# Fitting a minibinder to the sheet of YgiN

How can a small protein grip a surface where greasy side chains, charged groups and backbone hydrogen-bonding sites lie side by side? This site on the quinol monooxygenase YgiN from Actinomycetes, formed mostly by β-strands and a loop, poses that problem. Covering nonpolar surface is generally favorable, while taking water away from a polar group is costly unless a new partner replaces it.

Target sequence: MRPVTVVLLLRARPGSEDRLRTALEGMIEPSLDEPGCLAYQPYVDPNRPDRMAVYEEWRDEEALREHWRTPYFRHVAAVLPGILAEPMVLRRLVPADEGG

Starting binder, 84 residues: MEEVIIEAVALYARRGPPHVLLKPAEGPPLTIEEAVELMRRHFRRYAGYERSALVFRVRVPASRVREVQRRFLEVLEELAEEAR

Computed backbone of the complex, before any changes:
């Protein structure tokens, strides 16, 4: 069983920066309430206010798949195309076997 | 020695662990020293944010990518300690 790390990179359309932040921050409590969620952390770049990142850790692949099936995730996924300037970039990080 | 260009996503947190994420990239890169200087300037300027990010490209010897990642993590940890 290996933790899964996911990083999302998102860019809001001009004028939708607050909508993006609200949508992502609203995911914090429900995500952390999932037993398989180890971390869910949105990040801003004040110098690039249209851009956000989200760092996520999940107990294993099954936990991440369960997250994607929740009603709250599906709701946010449905509204994001109207907020985002482009499709978000989702990167799954390769597990490090580097003694860390 | 072979060098590579990597994109770094530096994730600063005032409280809790930082993260540095790397992937192969193209485009004009910074040197390692320029990247550290950029990180210090950016995150000190925005130290009031609980969590903030910076994305940049850096040229690194291929054999030292993990070492550079650790160096960037240490910089973020030092900056968080200053802000606390």
């Amino acid at each position: 069983m290996r933790p899964v790390t996911v990083v999302l990179l998102l860019r809001a359309r001009p004028g939708s920066e607050d909508r993006l932040r609200t949508a992502l921050e609203g995911m914090i409590e429900p995500s952390l309430d999932e037993p398989g969620c180890l971390a869910y952390q949105p990040y801003v770049d004040p110098n690039r206010p249209d851009r956000m990142a989200v760092y996520e850790e999940w107990r294993d692949e099954e936990a991440l798949r369960e997250h994607w099936r929740t009603p709250y995730f599906r709701h946010v996924a449905a509204v994001l195309p109207g907020i985002l300037a482009e499709p978000m970039v989702l990167r799954r990080l390769v597990p490090a076997d580097e003694g860390g | 020695m072979e060098e590579v260009i990597i994109e770094a996503v530096a994730l600063y947190a005032r409280r809790g662990p930082p993260h540095v994420l790397l992937k192969p990239a193209e485009g004009p890169p910074l040197t390692i020293e320029e990247a550290v200087e950029l990180m210090r300037r950016h995150f000190r300027r925005y130290a009031g944010y609980e969590r903030s990010a910076l994305v940049f490209r850096v040229r690194v010897p291929a054999s030292r990518v993990r070492e550079v990642q650790r160096r960037f993590l240490e910089v973020l940890e030092e900056l968080a300690e200053e802000a606390r």

Every structure and binding outcome here comes from computation, and none is measured. Each variant is built from the baseline, meaning the best design so far, and compared with it.

## 1. Glu7Trp

Glu7, on the binder's first strand, forms a salt bridge with target Arg91. With tryptophan there, binding is predicted to be far looser than in the baseline, which stays in place. The variant has no reliable pose. Losing the charge pair, adding a bulky ring, or both could be responsible.

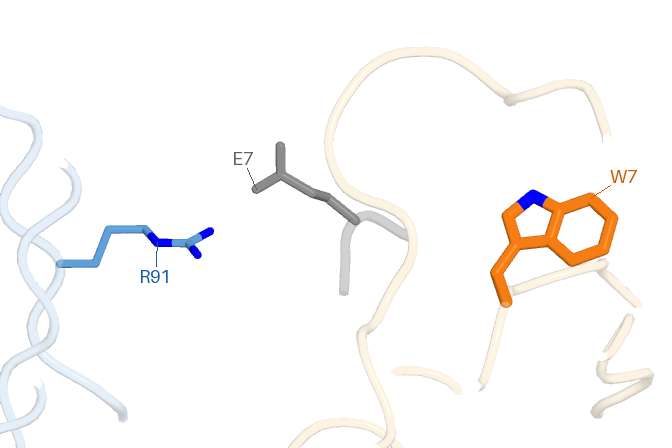
Glu7Trp is laid onto the earlier pose near target Arg91, with the old side chain gray, the new one orange and the target residue blue. These views use one predicted model apiece and draw its polar contacts as dashes; some don't hold up in repeat predictions, and the text doesn't count them.

## 2. Val9Asp/Ala53Lys

Binder Val9 rests against target Leu9, while binder Ala53 shares a backbone hydrogen bond with target Val44. Predicted affinity sinks far below the baseline, and the pair is dropped. No dependable binding arrangement emerges. Burying either new charge could be costly, but their effects cannot be separated.

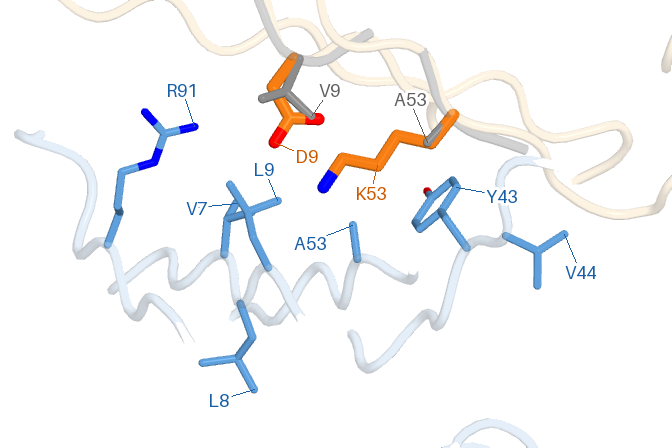
Val9Asp/Ala53Lys is laid onto the earlier pose, with target residues including Leu9, Tyr43 and Val44.

## 3. Leu11Asp/Ser52Ala

Binder Leu11 lies against target Tyr43 and Tyr55, whereas binder Ser52 only grazes target Tyr43, Val44 and Pro46. The variant is modelled as much the weaker binder and is set aside. Its placement is uncertain. A carboxylate facing two aromatic rings is the likelier culprit, although neither substitution is tested alone.

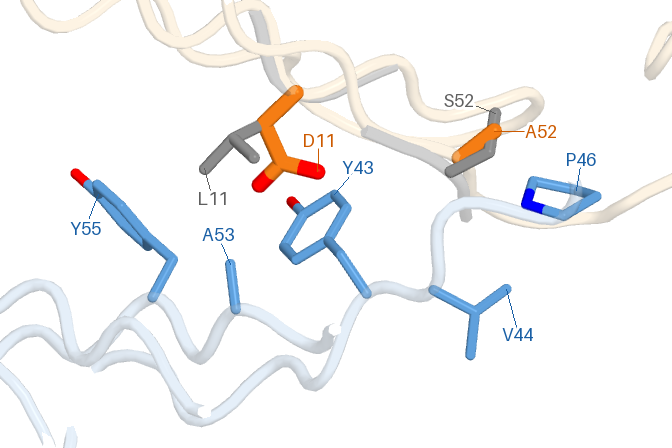
Leu11Asp/Ser52Ala is laid onto the earlier pose, with target residues including Tyr43, Pro46 and Tyr55.

## 4. Tyr49Thr

Tyr49, in a binder loop, covers target Val44 and Pro46. The substitution is predicted to be strongly affinity-reducing, so tyrosine stays. No convincing complex forms in the model. Threonine is probably too short to cover the nonpolar patch that the ring reaches.

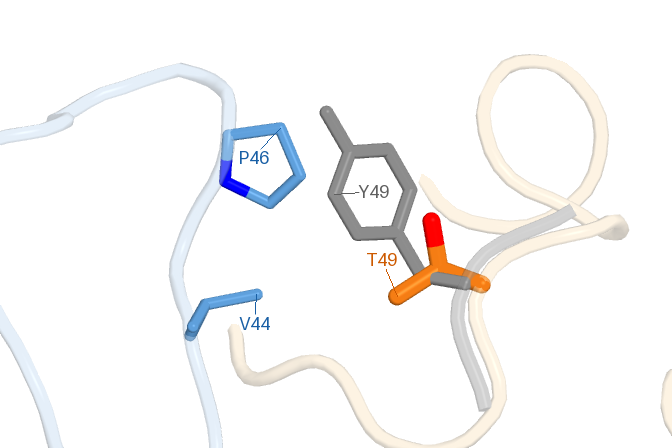
Tyr49Thr is shown with target Val44 and Pro46.

## 5. Tyr46Ile/Arg51Ile

Tyr46, on the binder's first helix, touches target Pro46 and Asn47 and hydrogen-bonds to the latter. Arg51, on its third strand, lies along target Gln41 and Tyr43. The computed binding outlook is sharply negative, and the baseline stands.

The binder adopts another pose, with Ile46 making no lasting contact and Ile51 meeting target Arg91 and Leu93. The shorter, branched side chains may fail to support the original arrangement, though the blame cannot be divided.

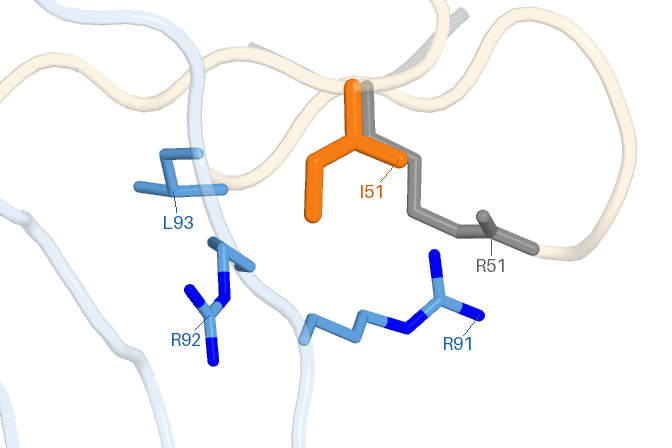
Arg51Ile is shown near target Arg91, Arg92 and Leu93, with the old binder laid onto the new pose.

## 6. Ile6Val

Ile6, on the binder's first strand, has no persistent contact with the target. The variant far outperforms the baseline in prediction and replaces it. Val6, one carbon smaller, makes no persistent contact either, so the contacts do not explain the gain. An effect on the binder's own packing is one possibility.

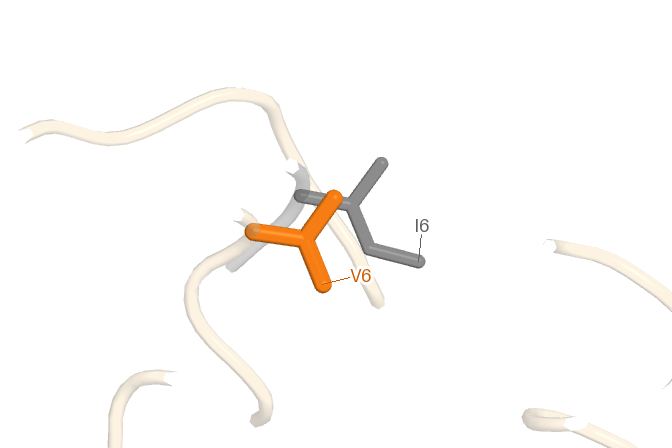
Ile6Val is shown with no target residue close enough to draw.

## 7. Leu21Tyr/Leu79Val

Leu21, on the binder's second strand, touches target Val7 and Leu93, while Leu79, on its second helix, has no regular target partner. Binding is predicted to be tighter, and both substitutions join the baseline.

Tyr21 keeps leucine's contacts and also reaches target Tyr55, while Val79 stays unengaged. Elsewhere, binder Arg51 gains a backbone-to-backbone hydrogen bond with target Val44. Wider coverage or better strand pairing may help, but neither substitution can take sole credit.

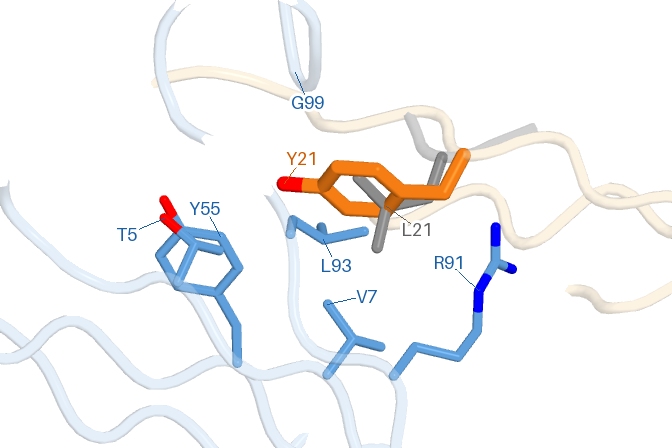
Leu21Tyr is shown with target residues including Val7, Tyr55 and Leu93.

## 8. Arg51Trp

Binder Arg51 now combines its contacts to target Gln41 and Tyr43 with that backbone bond to Val44. With tryptophan, expected affinity falls far below the baseline, so arginine is retained.

The pose changes, and Trp51 meets target Arg91 and Leu93, as Ile51 does in variant 5. This suggests that arginine's flexible stem and polar tip suit the original location better than either hydrophobic replacement.

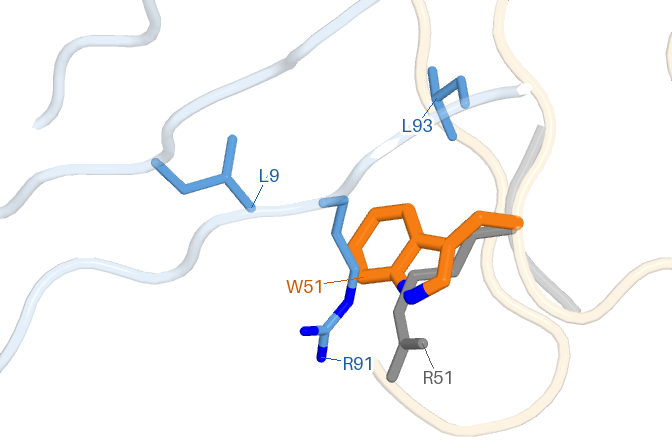
Arg51Trp is shown near target Leu9, Arg91 and Leu93, with the old binder laid onto the new pose.

## 9. Leu11Ile/Leu54Arg

Binder Leu11 sits against target Tyr43 and Tyr55, and Leu54, on the binder's third strand, just brushes target Asp45. The variant is computed to be a far weaker binder and is discarded.

In an altered pose, Ile11 touches target Val7 and Arg54 holds no stable contact. Position 11 may need leucine's shape as well as its hydrophobicity, but the new arginine could also cause the loss.

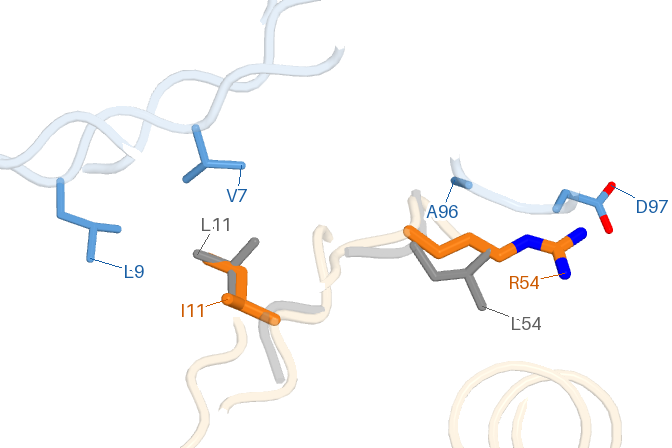
Leu11Ile/Leu54Arg is shown near target Val7, Leu9, Ala96 and Asp97, with the old binder laid onto the new pose.

## 10. Lys23Phe

Lys23, on the binder's second strand, lies against target Arg91. The substitution is predicted to be affinity-enhancing and enters the baseline. Phe23 keeps that contact and adds target Leu93. The ring probably helps by covering more nonpolar surface while removing a positive charge from beside the arginine.

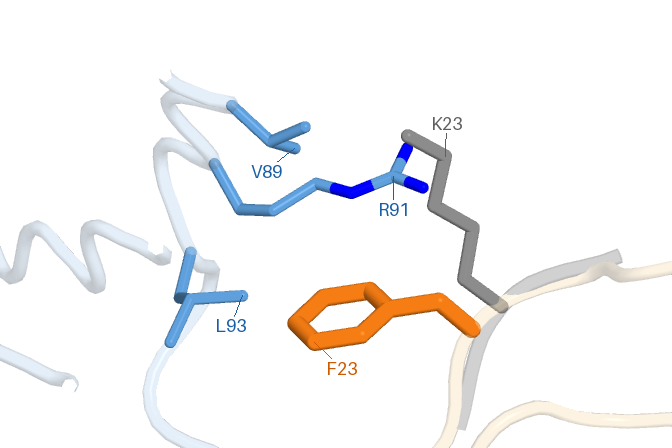
Lys23Phe is shown with target Val89, Arg91 and Leu93.

## 11. His19Arg

His19, also on the binder's second strand, leans on target Tyr55. The modelled binding outlook is about neutral, and histidine stays. Arg19 preserves the contact and adds a hydrogen bond to the same tyrosine. That bond may only repay the cost of desolvating and ordering a long side chain.

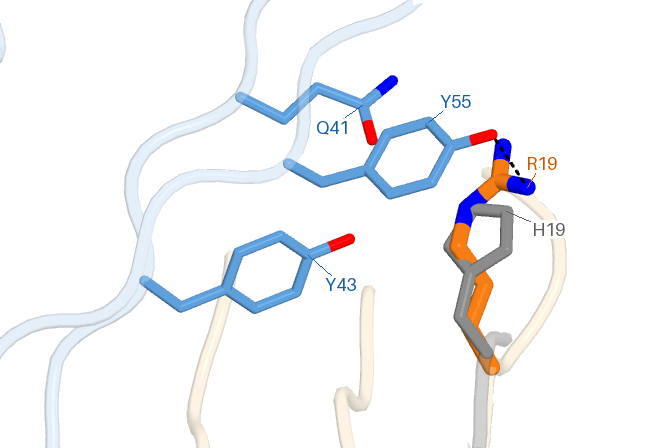
His19Arg is shown with target Gln41, Tyr43 and Tyr55.

## 12. Tyr21Ser/Leu73Met

Binder Tyr21 spans target Val7, Tyr55 and Leu93, while Leu73, on the binder's second helix, makes no sustained target contact. The pair roughly matches the baseline in predicted binding and is not adopted.

Ser21 touches only target Leu93, and Met73 gains no partner. The ring at position 21 thus seems dispensable here, perhaps because binder Phe23 now covers nearby surface.

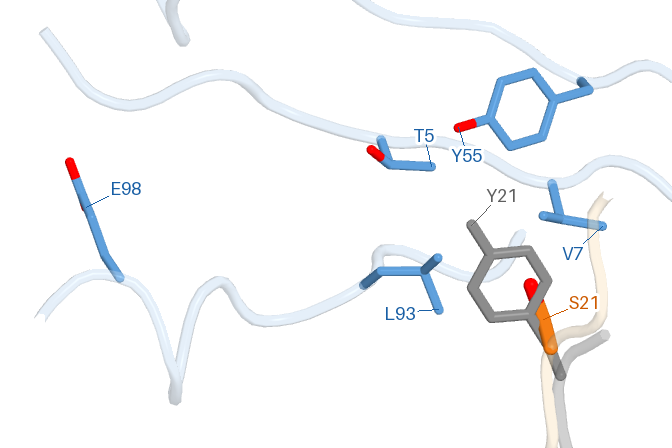
Tyr21Ser is shown with target residues including Val7, Tyr55 and Leu93.

## 13. Val9Ile/Tyr46Phe

Binder Val9 meets target Leu9, and binder Tyr46 rests on target Pro46 and Asn47, hydrogen-bonding to the asparagine. Predicted binding is about on par with the baseline, which is kept.

Ile9 adds a contact with target Val7, while Phe46 retains the packing without the hydrogen bond. Both changes could be harmless, or a gain could be cancelling a loss.

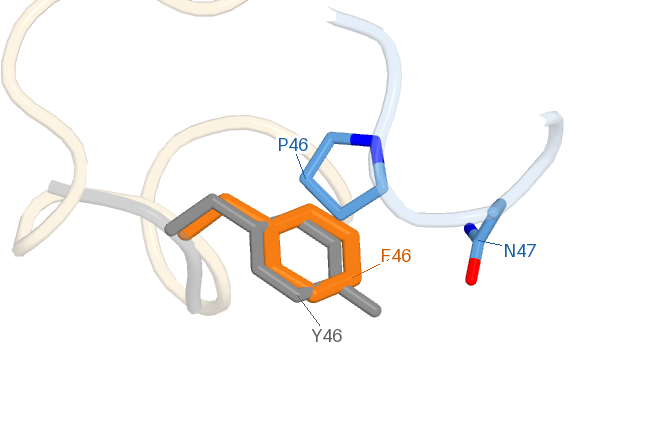
Tyr46Phe is shown with target Pro46 and Asn47.

## 14. Tyr46Phe

Here the only change removes the hydroxyl from binder Tyr46, beside target Pro46 and Asn47. Computed affinity stays about level, and the baseline is unchanged. Phe46 again touches both residues without the hydrogen bond. That bond therefore appears to add little, and by comparison so does Val9Ile in variant 13.

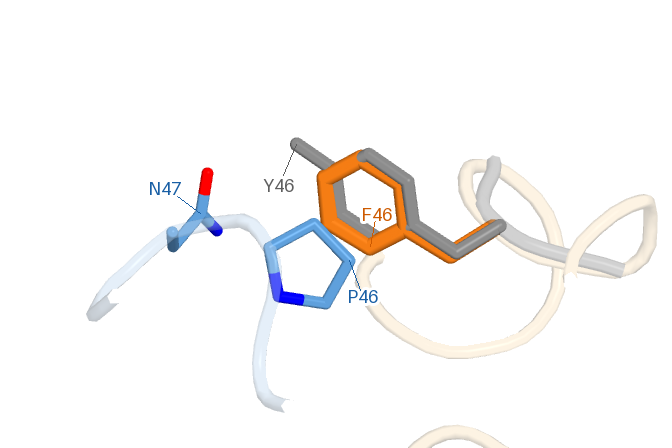
Tyr46Phe appears beside target Pro46 and Asn47.

## 15. His19Phe/Tyr21Arg

Binder His19 and Tyr21 both touch target Tyr55, and Tyr21 also covers target Val7 and Leu93. The variant is modelled as neither clearly stronger nor weaker, and is not carried forward.

Phe19 now reaches all three target residues, while Arg21 keeps only Leu93. One ring may stand in for the other, although variant 12 suggests that little compensation is needed.

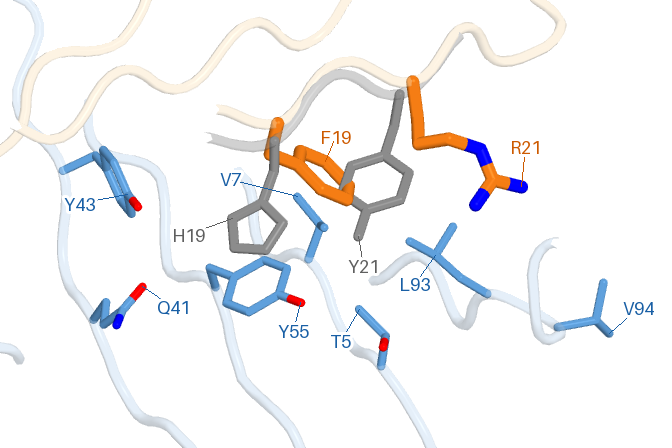
His19Phe/Tyr21Arg is shown with target residues including Val7, Tyr55 and Leu93.

## 16. Leu73Ala

Binder Leu73 has no consistent partner on the target. Trimming it to alanine is predicted to be roughly affinity-neutral, and leucine remains. Ala73 has no such partner either. Together with the methionine in variant 12, this suggests a helix position with little influence on the interface.

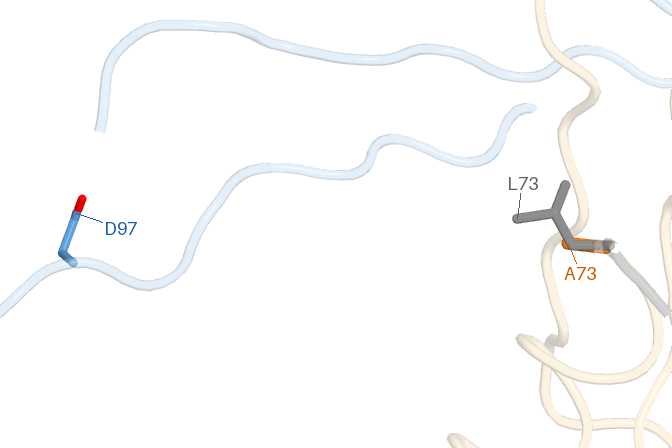
Leu73Ala is shown with target Asp97.

## 17. Tyr21Val

Binder Tyr21, against target Val7, Tyr55 and Leu93, is now replaced on its own. The predicted binding outlook is essentially neutral, so the baseline holds. Val21 keeps target Val7 and Leu93 but loses Tyr55. That contact looks unnecessary in this background, which cautions against crediting it for the gain in variant 7.

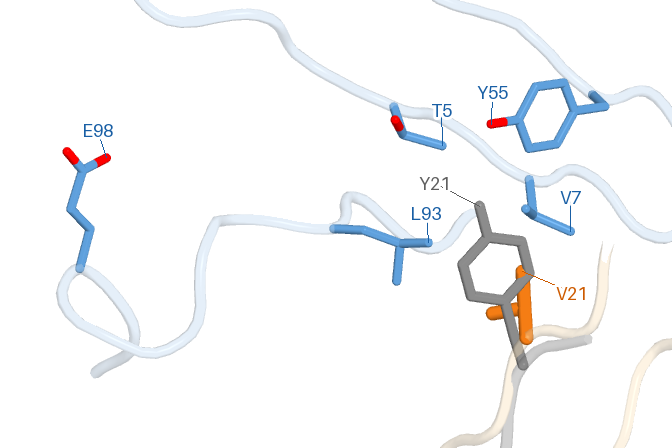
Tyr21Val is shown with target residues including Val7, Tyr55 and Leu93.

## What this target wants from a binder

The best design is variant 10, which carries Ile6Val/Leu21Tyr/Lys23Phe/Leu79Val. It is predicted to bind far better than the start, with a confidently modelled interface.

Final sequence: MEEVIVEAVALYARRGPPHVYLFPAEGPPLTIEEAVELMRRHFRRYAGYERSALVFRVRVPASRVREVQRRFLEVLEEVAEEAR

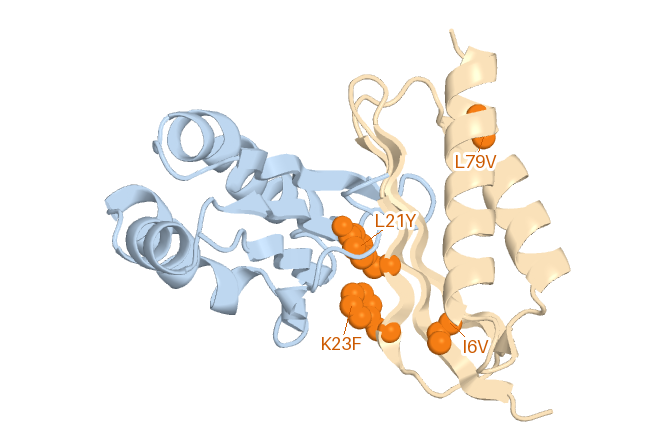
The final complex shows the target in pale blue and the binder in pale orange, with side chains that differ from the start as orange spheres.

The predictions favor a largely nonpolar face against the target's sheet. Binder Val9 and Val55 meet target Leu9, binder Leu11 meets target Tyr43 and Tyr55, and binder Phe23 covers target Arg91 and Leu93. Position 9 accepts valine or isoleucine, position 11 is best left as leucine, and position 23 prefers phenylalanine to lysine. Binder positions 19 and 21 are more permissive, accepting aromatic or polar side chains in the combinations tried.

Around the target's loop, the predictions favor aromatic rings at binder positions 46 and 49, both against target Pro46, with the hydroxyl at binder position 46 optional. The backbones of binder Arg51 and Ala53 pair with target Val44. Arg51 also lies along target Gln41, Pro42 and Tyr43 and hydrogen-bonds to the Pro42 backbone. Binder Val6 is favored too, for reasons the contacts do not reveal.

In the binder, the predictions argue against threonine at 49 and tryptophan at 7 or 51, even though the Glu7 salt bridge is not among the final contacts. Aspartate at 9 or 11, isoleucine at 11, 46 or 51, and positive charges at 53 or 54 also look best avoided, though that evidence comes only from paired substitutions.